Target: nucleoside deaminase from Acidimicrobiia.

Target sequence: MSELSALDKRLLQMAIKVAERSVANGNLPFGALLADPEGNVLLEAENSDITGKSPLNHAEINLMRMAVESLAPEQITRATLYTSCEPCAMCAGAMYWGGINRMVYGMSEHHLLQYTGAHKLNPTMKGVGCRIVLHSGERTIEVSGPHLAEESSEIHRHYWLNH

Starting minibinder sequence: MNYSAKAQEAVRLLRRVAAAESGKEWLARYAEVQEHMEGMTSGDLRDARELVAEVEDEDERDEMLEVLMEVAAQNPNLREEYDSYFQ

The predicted pose of the binder on its target:
């Protein structure tokens, strides 16, 4: 597992703030962003499952949709995706198809399950982790995580009790 | 407390997964965990989880637990014990 750089730590903390913004806007506590190698934020995305009335509107899906539509392919392949919680298999697939070569995630899905349990808004694919999806293709994709689990988990500790 | 030999081996293999330096290496080591856990009992899984909880480095511990529980979810023989951790 690669050591978490100061840059990666700062950007992952920013993705956690996006997750807080998602809750403030009426959605699930998930946030993601795309940054270039110098640490400039290119795009941010929140979960919009509730306000968008779609179980597909995960932060990573929204992010990859915007990225493919608005950025040059080279910008995507050089960038790093930071996400507040381990992406599910759907979101990992979107990262793969969208051209991501590096991603960093916060709290693991196993850790998330301790807060959500069998909650209807979090029907997890328990036997399929993101690395299975991301490492099975021909492109080399760097996956770093979990990191900052305590910090990432704070919003979840309160969210799932109240909803 | 005496942890099972199978649980101790699972933890050793999980540490190798966490130390992988490439996706190819990660998948190969992950497959070794899958093969080993096919022979584990519910008691072995419980022991392995307890041993992983003792890992000092938080990120390493979290990744090892993530992999252990993901593979446990794939194995029908371990499903009852797996489910008990989320009730």

All structures were computed, and each effect on binding was judged from a model's assessment of the predicted interface rather than measured.

## Mutant 1: E58->P

E58->P, in binder helix 4, was predicted to be beneficial and became the baseline. The glutamate had only grazed target A149 and E150, and proline made no stable contact. Removing a negative charge near target E150 may have helped, as may proline's stiffer backbone.

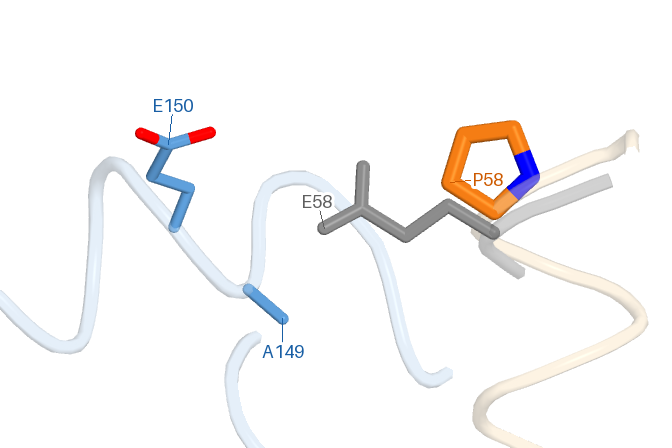
E58->P beside target A149 and E150, with the old side chain in gray, the new one in orange and target residues in blue. Here and below, any dashes link polar atoms that lie close in one sampled model; the text goes by what most predictions agree on, which may be fewer bonds.

## Mutant 2: D59->F

D59->F, in helix 4, scored far below the baseline and was dropped. Aspartate had hydrogen-bonded to target H147; phenylalanine lay against target H147 and M1 but could not supply that bond. Binder E63 and E66 also lost their packing on target P146 and S108, suggesting that the bulky ring unsettled the helix.

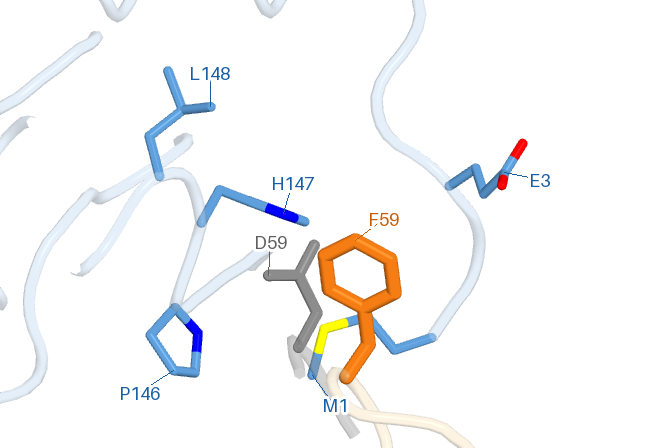
D59->F with target M1, E3, P146, H147 and L148.

## Mutant 3: G23->D

The modelled interface improved with G23->D, in helix 2, and the substitution was kept. Aspartate rested against target H135, which glycine had hardly reached. Binder D59 traded its hydrogen bond to target H147 for bonds to the backbone of L148 and A149, while binder W26 left target I132 and H135. The gain may reflect this resettling as well as the added side chain.

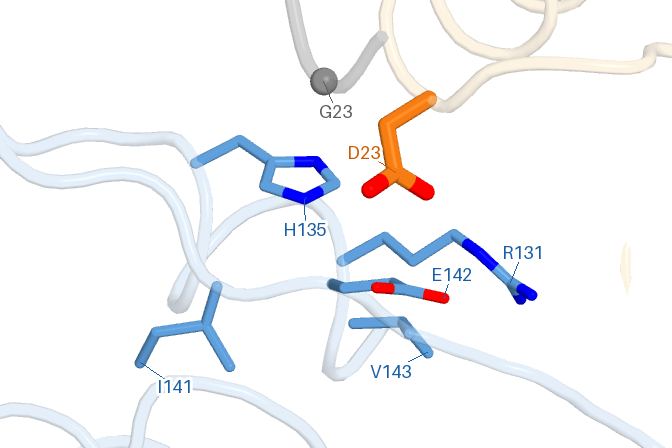
G23->D with target R131, H135 and I141 to V143.

## Mutant 4: W26->D

W26->D, in helix 2, was predicted to be strongly deleterious and was discarded. Tryptophan had packed against target R131, and the mutant could not be placed reliably on the target. Although aspartate can pair with arginine, charge apparently could not replace the broad aromatic surface.

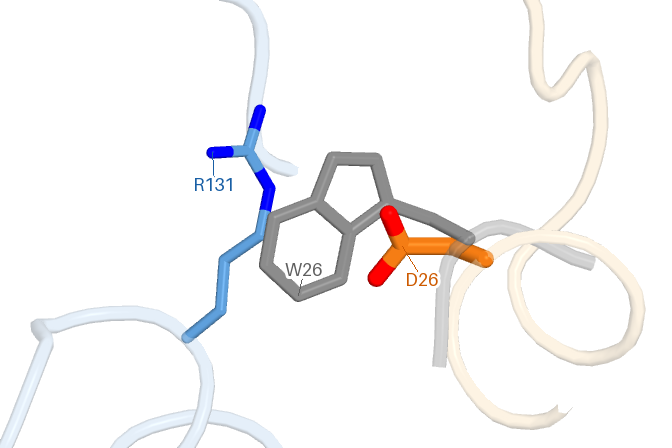
W26->D near target R131, with the mutant laid onto the baseline's pose.

## Mutant 5: D59->E

D59->E was expected to reduce affinity greatly, so the baseline stood. Glutamate hydrogen-bonded to target H147 in place of the L148 and A149 backbone, and binder D62 lost its hydrogen bonds to target S108. With charge unchanged, the extra methylene probably put the carboxylate out of register with that backbone.

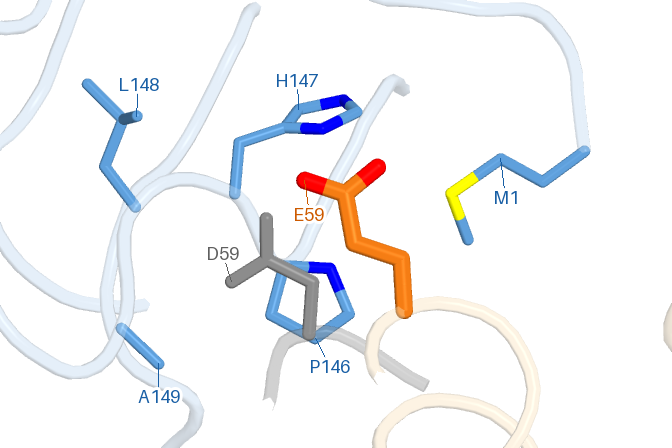
D59->E with target M1 and P146 to A149.

## Mutant 6: D59->N and E70->P

The modelled interface deteriorated sharply with D59->N and E70->P, both in helix 4, and neither was kept. Asparagine lost the bonds to target L148 and A149 and only brushed P146 and H147. Proline touched target H110 and G127 but lacked the glutamate's bond to the G129 backbone. The lost charge at 59 or a proline within the helix could each have been responsible.

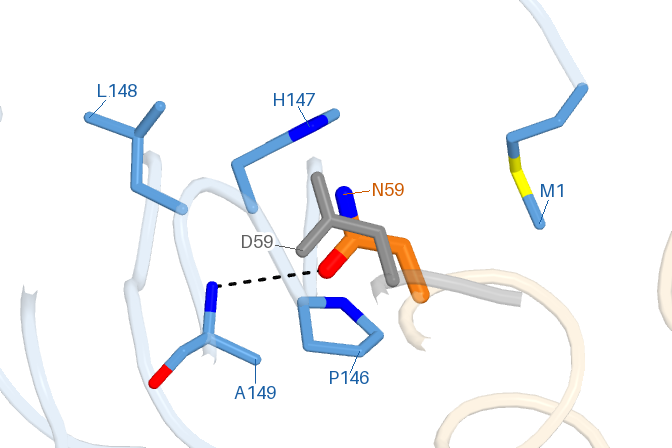
D59->N with target M1 and P146 to A149.

## Mutant 7: E70->D and Y82->F

Together, E70->D in helix 4 and Y82->F in helix 5 scored far below the baseline and were set aside. The shorter acid remained near the like charge of target E86 and bonded to target H110 instead of the G129 backbone. Phenylalanine still packed against target H110 and K126 but, lacking a hydroxyl, lost tyrosine's hydrogen bond to H110. The two effects could not be separated.

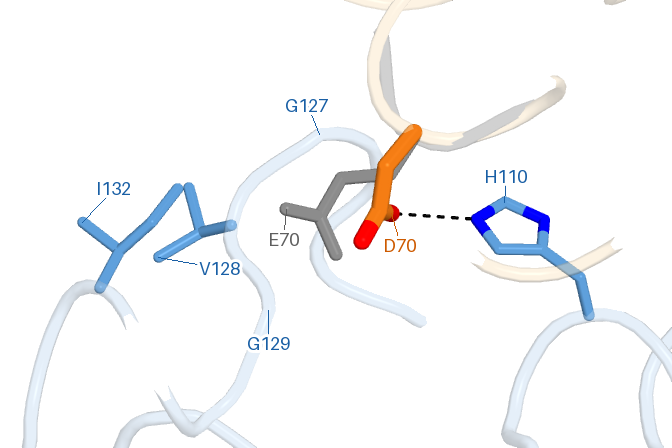
E70->D with target H110, G127 to G129 and I132.

## Mutant 8: E70->M

E70->M was predicted to be neutral and was not adopted. Methionine lay along target G127 and G129, giving up the hydrogen bond to the G129 backbone but also removing a negative charge near target E86. The loss and the relief may have cancelled.

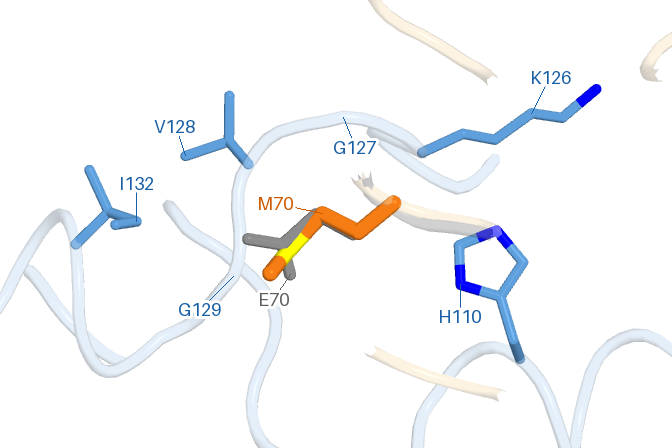
E70->M with target H110, K126 to G129 and I132.

## Mutant 9: D23->P

D23->P, in helix 2, was expected to reduce affinity, and aspartate stayed. Proline contacted target H135 and T140, but backbone hydrogen bonds from binder A20 to target M1 and from binder F86 to target A118 disappeared. The rigid ring may have altered how the binder sat.

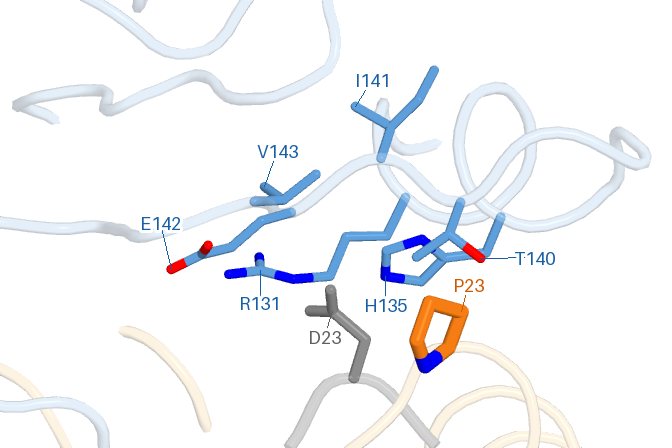
D23->P with target R131, H135 and T140 to V143.

## Mutant 10: L65->H and E66->S

L65->H and E66->S, neighbours in helix 4, were together expected to enhance affinity, and both entered the baseline. Leucine had only skimmed the target, whereas histidine packed against target H110 and Q114 and hydrogen-bonded to Q114. Serine gave up the glutamate's hydrogen bonds to target H110 but removed a negative charge close to target E86 and E109. The new contacts, the reduced repulsion or both could explain the gain.

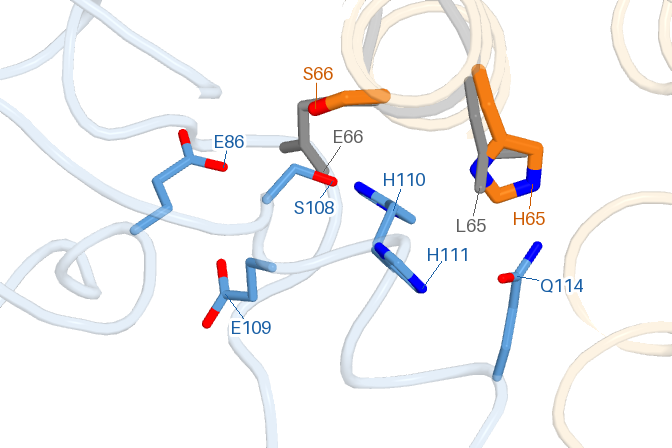
L65->H and E66->S with target E86, S108 to H111 and Q114.

## Mutant 11: D23->Y

D23->Y scored below the new baseline and was rejected. By now the aspartate touched target H135 and E142 and hydrogen-bonded to the V143 backbone. Tyrosine spread further, reaching target M1 and bonding to H135, but lost the V143 bond, while binder H65 lost its bond to target Q114. A compact polar side chain seemed to fit better.

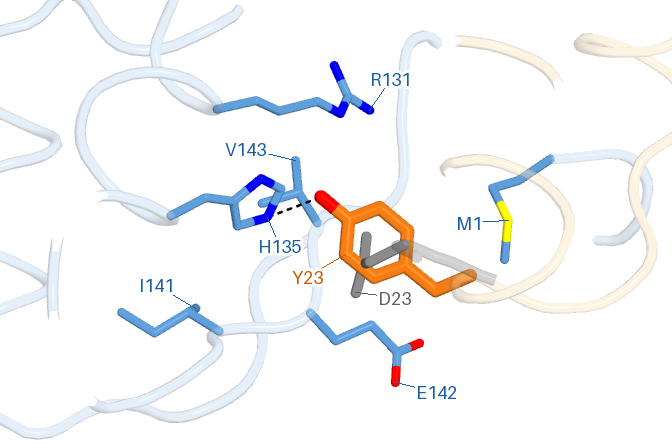
D23->Y with target M1, R131, H135 and I141 to V143.

## Mutant 12: A18->V and D59->L

Combining A18->V in helix 1 with D59->L in helix 4 was predicted to be highly deleterious, and neither was retained. Valine lost alanine's backbone hydrogen bond with target M1. Leucine still touched target H147, but its nonpolar side chain could not bond to the L148 and A149 backbone. Earlier mutants made position 59 the likelier cause, though this pair did not isolate it.

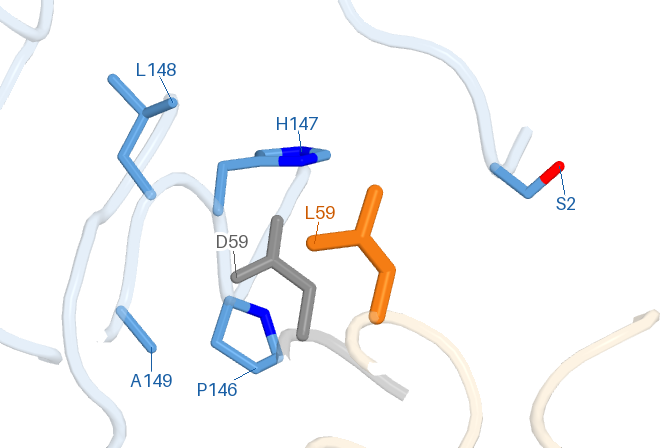
D59->L with target S2 and P146 to A149.

## Mutant 13: E21->Q

E21->Q, in a binder loop, scored about level with the baseline, which was left unchanged. Glutamate had made only glancing contact with target S2, and glutamine did likewise with M1 and S2. Charge seemed to matter little at this peripheral position.

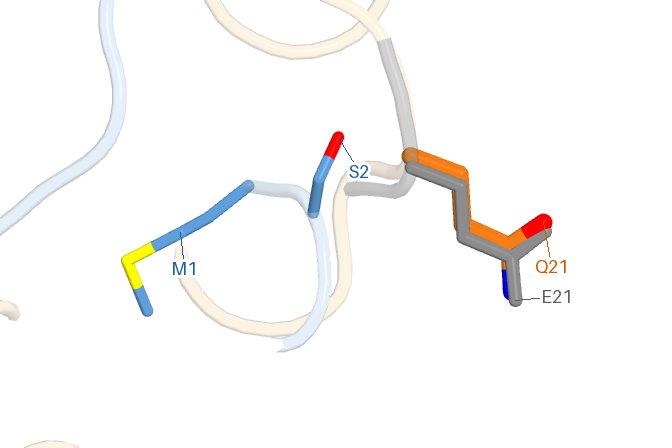
E21->Q beside target M1 and S2.

## Mutant 14: D59->F

On the current baseline, D59->F made the modelled interface deteriorate severely and was again dropped. The ring kept contact with target H147 but lost the backbone bonds to L148 and A149. Binder D23 and D62 also lost their bonds to the backbone of target V143 and S108, so the disturbance appeared to spread beyond the site.

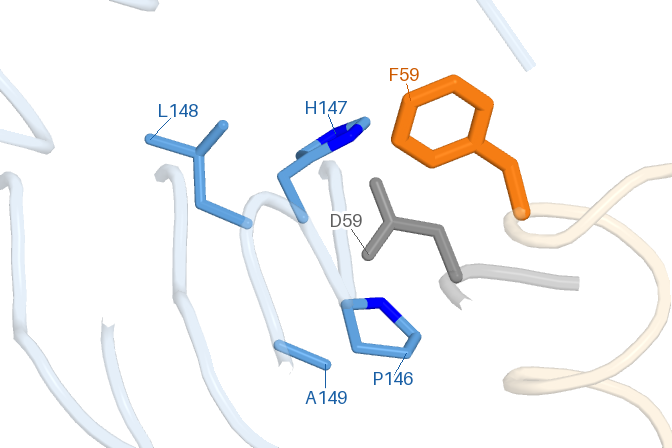
D59->F with target P146 to A149.

## Mutant 15: F86->L

F86->L, in helix 5, was expected to leave affinity about the same and was not carried forward. Phenylalanine had rested on target H110 and L113, while leucine settled against target K126. One nonpolar contact may have compensated for the other.

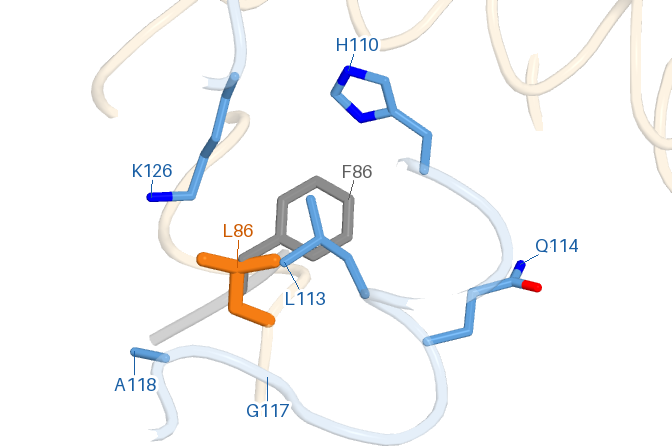
F86->L with target H110, L113, Q114, G117, A118 and K126.

## Mutant 16: Y82->H

The prediction for Y82->H, in helix 5, was neutral, and tyrosine remained. Histidine preserved the hydrogen bond to target H110 and the packing against K126, so the smaller polar ring apparently did much the same job. Target Q114 lost its bond to binder H65 but gained contact with binder F86.

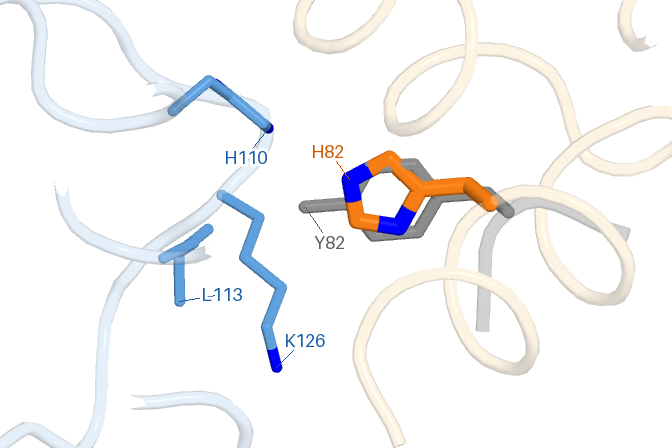
Y82->H with target H110, L113 and K126.

## Mutant 17: Y82->E

The modelled interface held roughly steady with Y82->E, which was not taken up. Glutamate gave up tyrosine's contacts with target H110 and formed a salt bridge with target K126. That charge pair plausibly offset the loss of the ring.

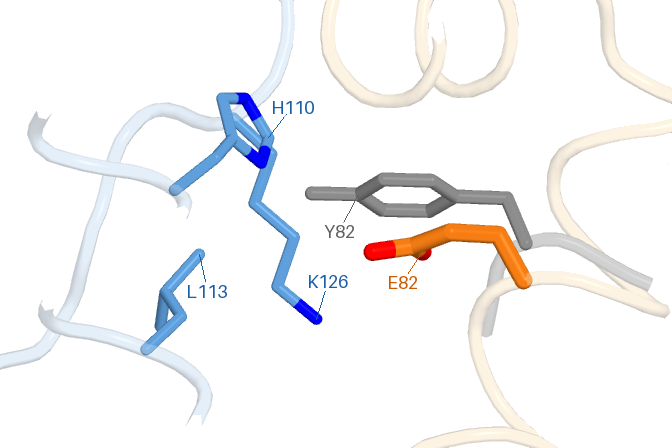
Y82->E with target H110, L113 and K126.

## Mutant 18: A20->G

A20->G, in a binder loop, scored on a par with the baseline, and alanine was retained. Both residues hydrogen-bonded to target M1 backbone to backbone, which probably explains why the methyl group was dispensable.

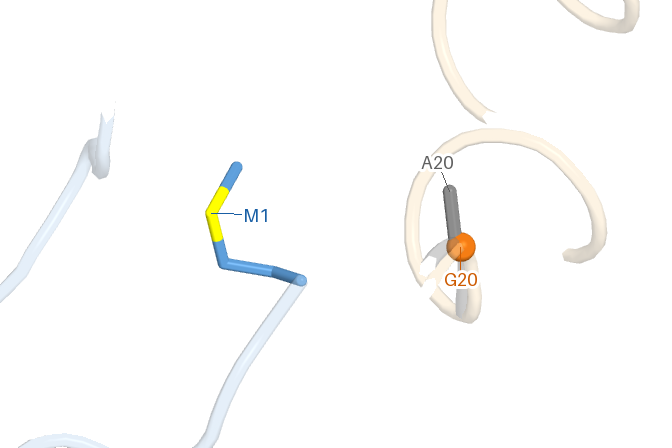
A20->G beside target M1.

## Overall best design

Mutant 10 was the best design, carrying G23->D, E58->P, L65->H and E66->S. It scored far above the starting binder, and its interface was predicted with confidence.

Final sequence: MNYSAKAQEAVRLLRRVAAAESDKEWLARYAEVQEHMEGMTSGDLRDARELVAEVEDPDERDEMHSVLMEVAAQNPNLREEYDSYFQ

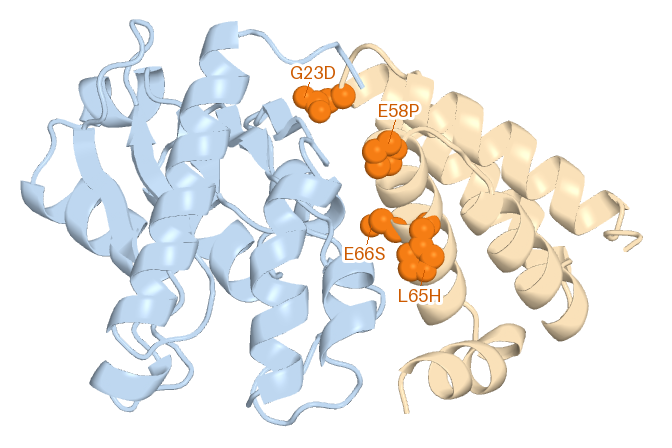
The whole final complex, with the target in pale blue, the binder in pale orange and side chains that differ from the start as orange spheres.

## What this target wants from a binder

The predictions most strongly favored keeping binder D59 and W26. Position 59 suited a short acid bonded to the backbone of target L148 and A149. Position 26 suited a large aromatic against target R131, although only aspartate was tried in its place.

They also favored aspartate at binder 23, beside target H135 and V143, and proline over glutamate at binder 58. Binder H65 and S66 were favored as a pair, placing a polar ring at target H110 and Q114 and a small neutral group near acidic E86. Binder D62, bonded to target S108 and H111, was never varied. Binder positions 20, 21, 70, 82 and 86 tolerated the single substitutions tried.

The predictions argued against longer or hydrophobic side chains at binder 59, aspartate at 26, and proline or tyrosine at 23. D59->N with E70->P, and E70->D with Y82->F, were disfavored as combinations, with each substitution's share unresolved.